The target is ribosomal protein S18-alanine N-acetyltransferase from an Acidimicrobiia bacterium.

Target sequence: MAAPAVTVEIRPLTADDLDAVLAVEETSFVEPWSAGLFTAELAQPSRAYVAAIEDGRLCGYGGLMIVGEEATIVTLAVAPGRRQRGIASRLMVALIDQARARAVRHLTLEVRESNEAARLLYEKFGFEEAGVRKGYYRTEDAVVMWAVDIDSVDYERTVQAIRQEAT

Starting nanobody, numbered sequentially along the chain: QVQLVESGGGLVQAEGSLRLSCLVSGDIPDTYTMGWYRQAPGKQREFVARIGIGGTINYADSVRGRFTISKDNSKKTLYLQMGSLQPEDTAVYYCRLLSYGLYWGQGTQVTVSS

Predicted complex (target, then binder):
Amino acid sequence: MAAPAVTVEIRPLTADDLDAVLAVEETSFVEPWSAGLFTAELAQPSRAYVAAIEDGRLCGYGGLMIVGEEATIVTLAVAPGRRQRGIASRLMVALIDQARARAVRHLTLEVRESNEAARLLYEKFGFEEAGVRKGYYRTEDAVVMWAVDIDSVDYERTVQAIRQEAT
Amino acid sequence: QVQLVESGGGLVQAEGSLRLSCLVSGDIPDTYTMGWYRQAPGKQREFVARIGIGGTINYADSVRGRFTISKDNSKKTLYLQMGSLQPEDTAVYYCRLLSYGLYWGQGTQVTVSS
């Protein structure tokens, strides 16, 4: 029997979320971001951060850095016990919506070569692998990925199909 | 840094053919992908075709079966063979390279008369 549906809310990340964000950082990354770094990020007008909230608790977050018509997804994290429940996809939809609302046309990101789950997620969102940065992470290479023309009608269809799967 | 120069555009009658070329020069990245996009007057730029990492080829639905993308690594040239051209294919065609950055050529005009 399935448990009752658990509602996940996606909303802007604020300074009030920082303790919860740092808790996820500590469990998710070898080199977690500091409170100071996140505080500085939230103060920048070029940034857009979102939080995923489940049962009143932060379970994931993501962020953009926007420069002109391009943006970089600078972080995307879901708490370890909450993965494979569509939370990352909902965070991606929210980041794409934020990017498009601010006239971004192209998204890019870097991802560990070994992170197959993330690479498959990004491919679902129309990112293509385009380059490799040797030794970008201390122990491995980064794959550079791009989603080009995210403001197109064709891209909107892709996002809408994914959005419908989450409902 | 990297430079992309398209050629082969022109005026052609409906049902005709053209072959576009894109010469890649300059500081070419170690890894990259290439593709073709087009922009008709008053419309958004749209994807046409690409060759991805590992040689995987993708086409937009509107051109599948009529256009063929290929490359010649020895000549550093990307091609787009366009057949069964229709007036709706009229656009400026852009060569694109993706790597650490996103690079566009200046474009070549293709005009298909009815």

All structures and binding effects here are computed predictions, not experimental measurements.

## Design 1: L98I

The starting nanobody is the first template. Its CDR3 residue L98 rests against target E128, A130, W146 and V148. Is L98I a gain or a loss for binding?

A large predicted loss. No reliable binding pose emerges, perhaps because isoleucine branches too near the backbone to fit this patch.

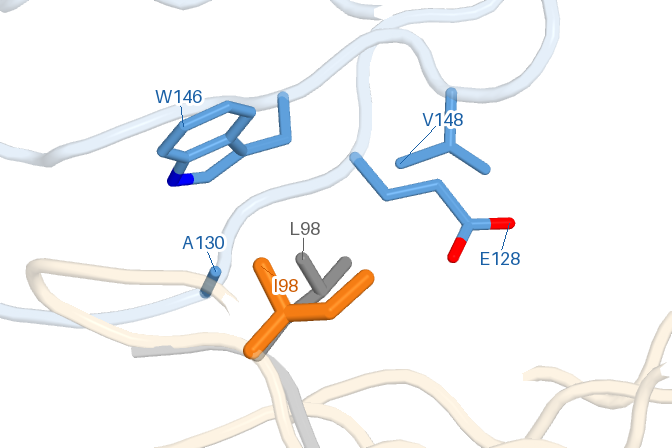
L98I is shown by target E128, A130, W146 and V148, with the old side chain gray, the new one orange and target residues blue. Here and below, any dashes link polar atoms that lie close in one sampled model; some don't hold up in repeat predictions, and the text doesn't count them.

## Design 2: Y32L/R96N

Binder Y32 in CDR1 grazes target A130, and R96 in CDR3 forms a salt bridge with target E128. True or false: Y32L/R96N binds less tightly than the template.

True, predicted binding is far weaker. The nanobody cannot be placed with confidence, and neither substitution can be blamed alone.

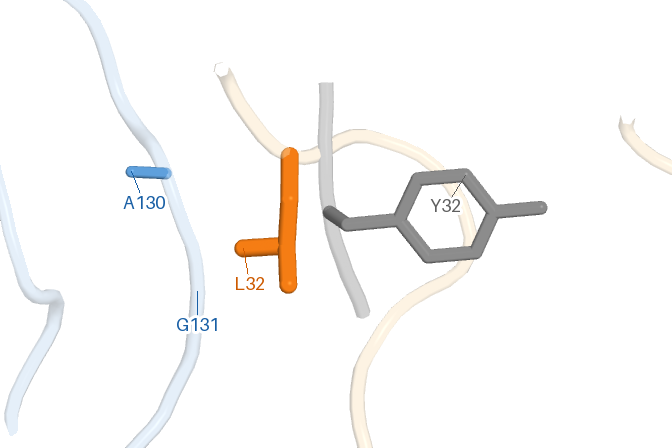
Y32L is shown beside target A130 and G131.

## Design 3: R96P

Binder R96 pairs with target E128. Could R96P boost affinity?

No, modelled affinity falls sharply. There is no dependable pose, possibly because proline restricts the backbone and distorts the base of CDR3.

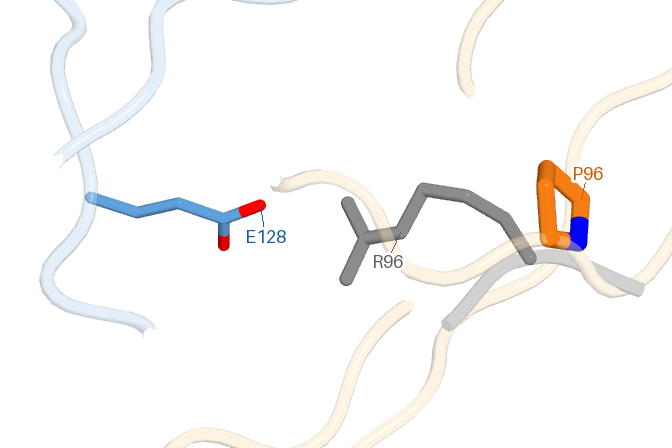
R96P is overlaid on the template's pose near target E128.

## Design 4: Y32R/L98T

Binder Y32 brushes target A130, while binder L98 meets target E128, A130, W146 and V148. In what direction, if any, would Y32R/L98T move binding?

Steeply downward in the prediction, with no clear pose. Threonine may cover the hydrophobic patch poorly, though the new arginine could also contribute.

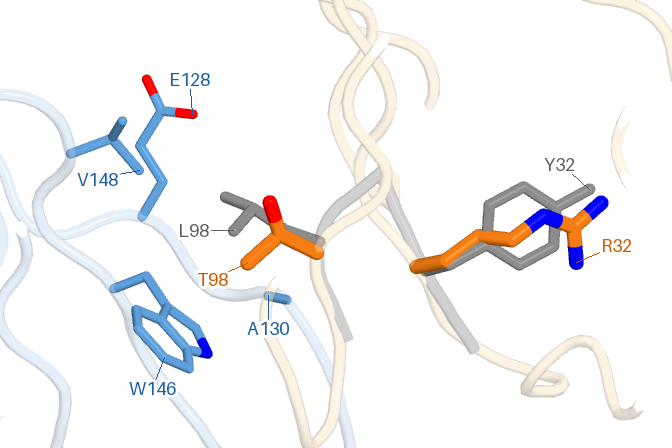
Y32R/L98T is shown with target E128, A130, W146 and V148.

## Design 5: S99T

Binder S99 in CDR3 makes a backbone hydrogen bond to target W146. Would you call S99T a gain or a loss?

A predicted loss. The hydrogen bond survives and binder I53 gains contact with target G131, so the contacts do not explain the decline.

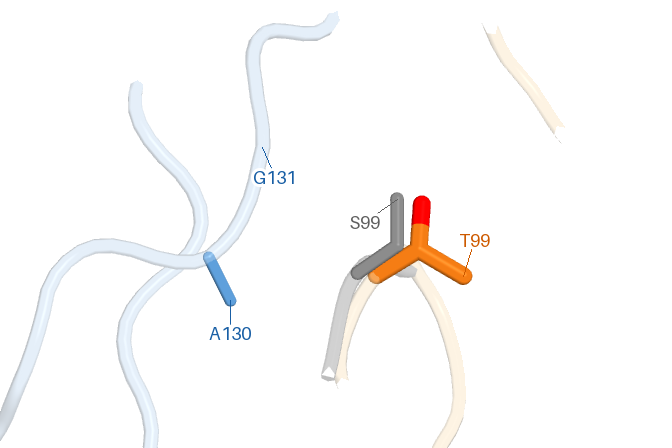
S99T is shown with target A130 and G131.

## Design 6: L98F

Binder L98 sits among target E128, A130, W146 and V148. True or false: L98F weakens binding relative to the template.

True, by a wide computed margin. No convincing complex forms, suggesting that the aromatic ring is too bulky despite being hydrophobic.

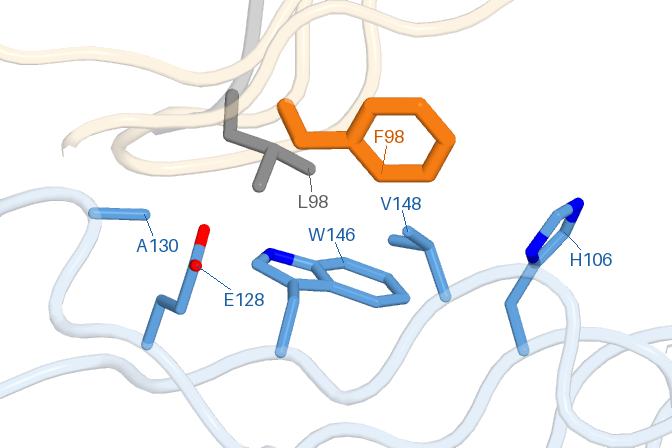
L98F is shown among target H106, E128, A130, W146 and V148.

## Design 7: Y100E

Binder Y100 in CDR3 hydrogen-bonds to the backbone of target V132 and lies against target R133 and V144. Could Y100E strengthen binding?

Yes, predicted binding improves, and this becomes the template. E100 gives up the V132 and V144 contacts but stays against R133 and forms a salt bridge with it. Binder T31 trades its hydrogen bond to target V132 for packing against target G131 and V132. The new charge pair probably outweighs the losses.

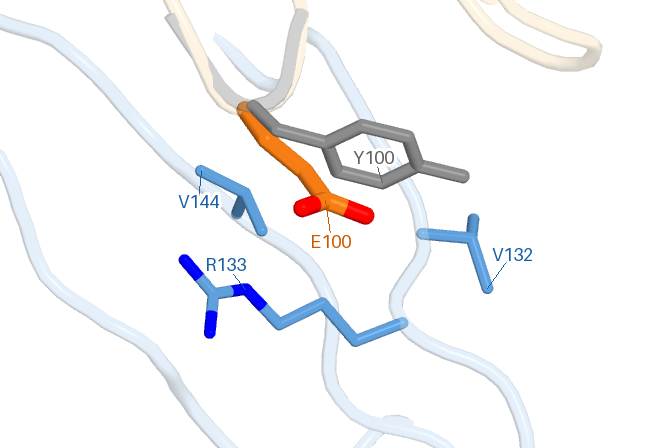
Y100E is shown with target V132, R133 and V144.

## Design 8: L98R

Binder L98 still contacts target E128, A130, W146 and V148. Which way, if at all, would L98R shift binding?

Far downward, the prediction says, leaving no trustworthy pose. Although E128 is acidic, the largely nonpolar patch probably cannot accommodate a long, charged side chain.

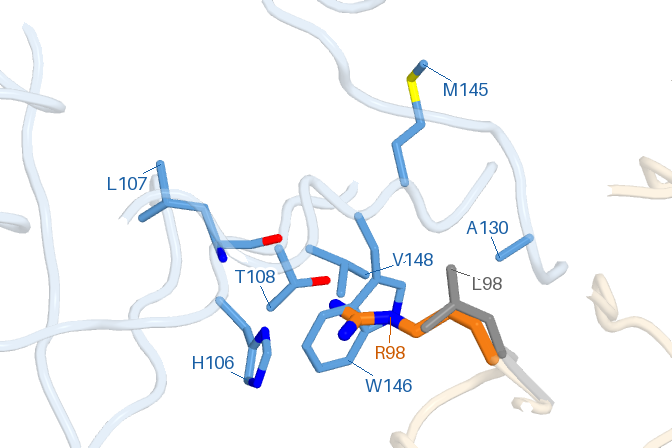
L98R is overlaid on the template's pose near target H106, A130, W146 and V148.

## Design 9: I53L/L102I

Binder I53 in CDR2 touches target E129 and A130, and L102 in CDR3 touches target H106 and W146. Is I53L/L102I a gain or a loss, in your view?

A predicted gain, and both substitutions join the template. Both positions keep their partners, with L53 adding target G131 and I102 adding target V148. Binder T31 recovers its hydrogen bond to target V132 in place of packing there. The altered branching may fit more closely, though either substitution could be responsible.

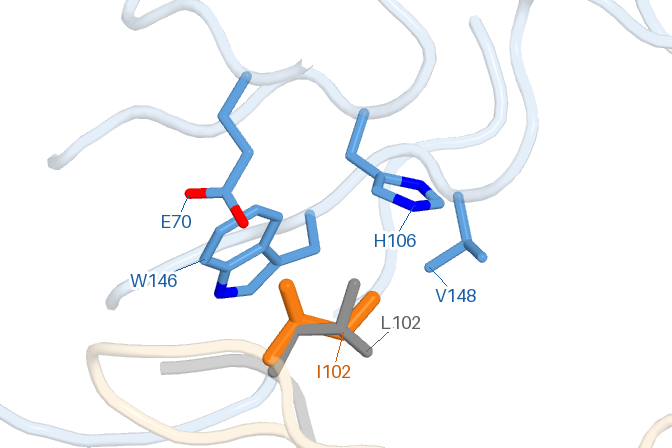
L102I is shown with target E70, H106, W146 and V148.

## Design 10: G54K/I102P

Binder G54 in CDR2 has no lasting target contact, while binder I102 meets target H106, W146 and V148. True or false: G54K/I102P loosens binding.

True, modelled binding is much weaker, and no pose is reliable. Proline may deform CDR3, or lysine may be unsuitable in CDR2.

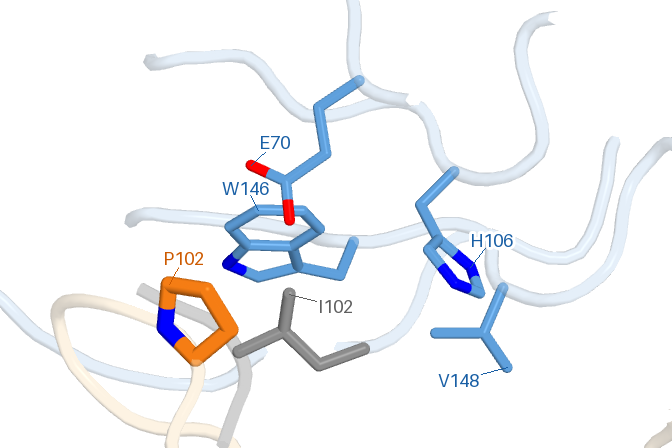
I102P is shown with target E70, H106, W146 and V148.

## Design 11: E100A/I102L

Binder E100 pairs with target R133, and binder I102 contacts target H106, W146 and V148. Could E100A/I102L raise affinity?

No, predicted affinity drops greatly. A100 only skims target R133, V144 and W146, and L102 keeps H106 and W146 but loses V148. The missing salt bridge and reduced packing may both matter.

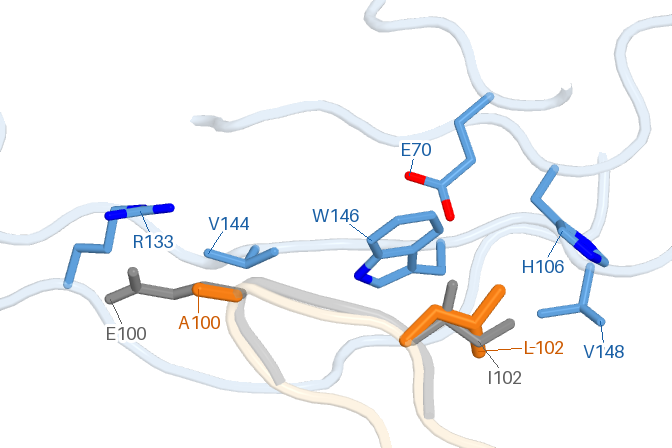
E100A/I102L is shown with target H106, R133, V144, W146 and V148.

## Design 12: Y32F

Binder Y32 makes only glancing contact with target A130. In what direction, if any, would Y32F move binding?

Downward, as computed. F32 grazes A130 just as tyrosine does, so the contacts offer no explanation. The lost hydroxyl might help support the nanobody's own loops.

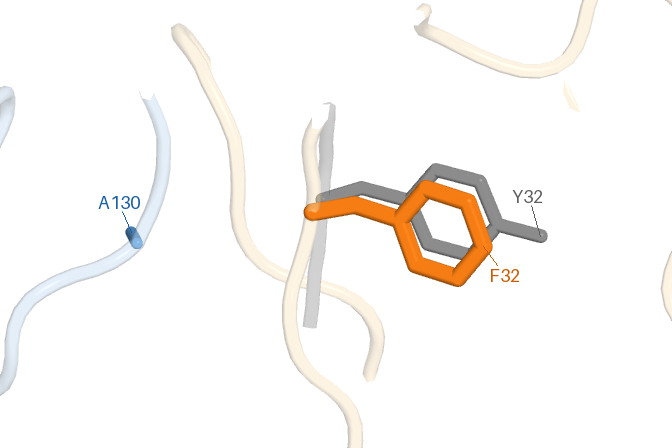
Y32F is shown beside target A130.

## Design 13: Y32R/I102Y

Binder Y32 lightly touches target A130, while binder I102 lies against target H106, W146 and V148. Does Y32R/I102Y bring a gain or a loss?

A large predicted loss, with no credible pose. Added charge in CDR1 or added bulk in CDR3 could be the cause.

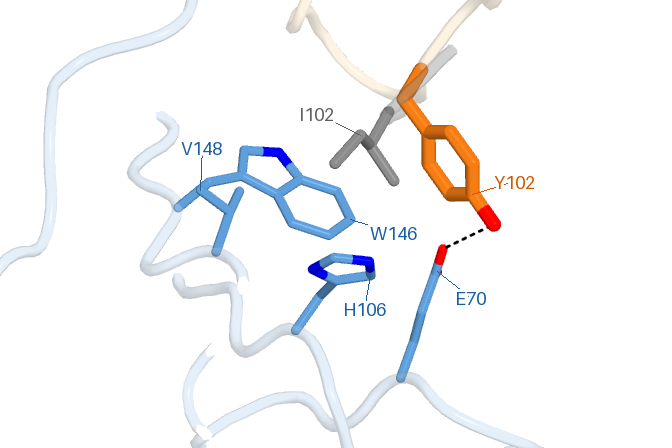
I102Y is shown with target E70, H106, W146 and V148.

## Design 14: T33S/G54Y

Binder T33 in CDR1 rests on target A130, and binder G54 has no consistent partner. True or false: T33S/G54Y binds less tightly than the template.

False, it is predicted to bind more tightly and becomes the template. S33 stays against A130, adding a backbone-to-backbone hydrogen bond with it and a hydrogen bond to target E128. Y54 reaches target E129. The smaller serine may allow a closer approach while tyrosine extends the interface, but their contributions cannot be separated.

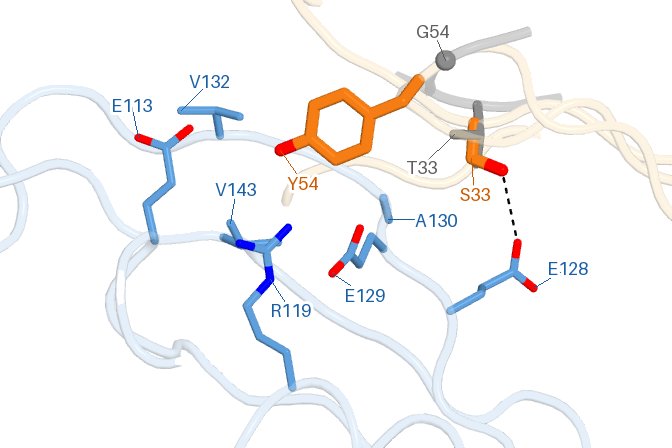
T33S/G54Y is shown with target residues including E128, E129 and A130.

## Design 15: R96L

Binder R96 still forms its salt bridge with target E128. Could R96L boost binding?

Yes, predicted binding improves, and the substitution is kept. L96 settles against target V148, and binder R50 gains packing against E128. Binder S33 loses its hydrogen bond to E128, and binder I102 loses contact with V148. Because R50 also pairs with E128, hydrophobic packing may be worth more here than a second positive charge.

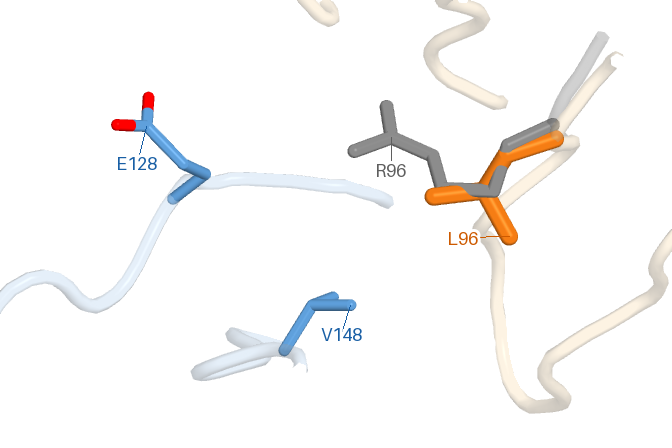
R96L is shown with target E128 and V148.

## What the target favors

The best design carries T33S/I53L/G54Y/R96L/Y100E/L102I and is predicted to bind far better than the starting nanobody, with a confidently modelled interface.

Final sequence: QVQLVESGGGLVQAEGSLRLSCLVSGDIPDTYSMGWYRQAPGKQREFVARIGLYGTINYADSVRGRFTISKDNSKKTLYLQMGSLQPEDTAVYYCLLLSEGIYWGQGTQVTVSS

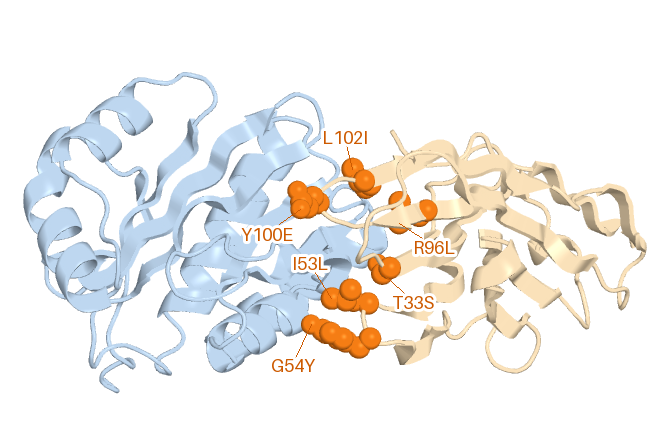
The final complex shows the target in pale blue and the binder in pale orange, with side chains changed from the start as orange spheres.

The predictions favor well-fitted aliphatic side chains over target H106, A130, W146 and V148: leucine at binder positions 96 and 98, and isoleucine at 102. Binder framework residues Y37 and W104 also cover V148. Around this patch, they favor complementary charges, pairing binder E100 with target R133, binder R50 with target E128, and binder R45 with target D149.

Along target E129 to G131, they favor a small serine at binder position 33, leucine at 53 and tyrosine at 54, although these, like I102, improve the design only in paired substitutions as tested. Binder T31, S33, Q44 and S99 supply hydrogen bonds involving backbone atoms.

The predictions argue against replacing binder L98, whether with a differently branched, aromatic or charged residue. They also favor keeping binder Y32 and S99, where even conservative substitutions do worse, and avoiding proline at the CDR3 positions tried.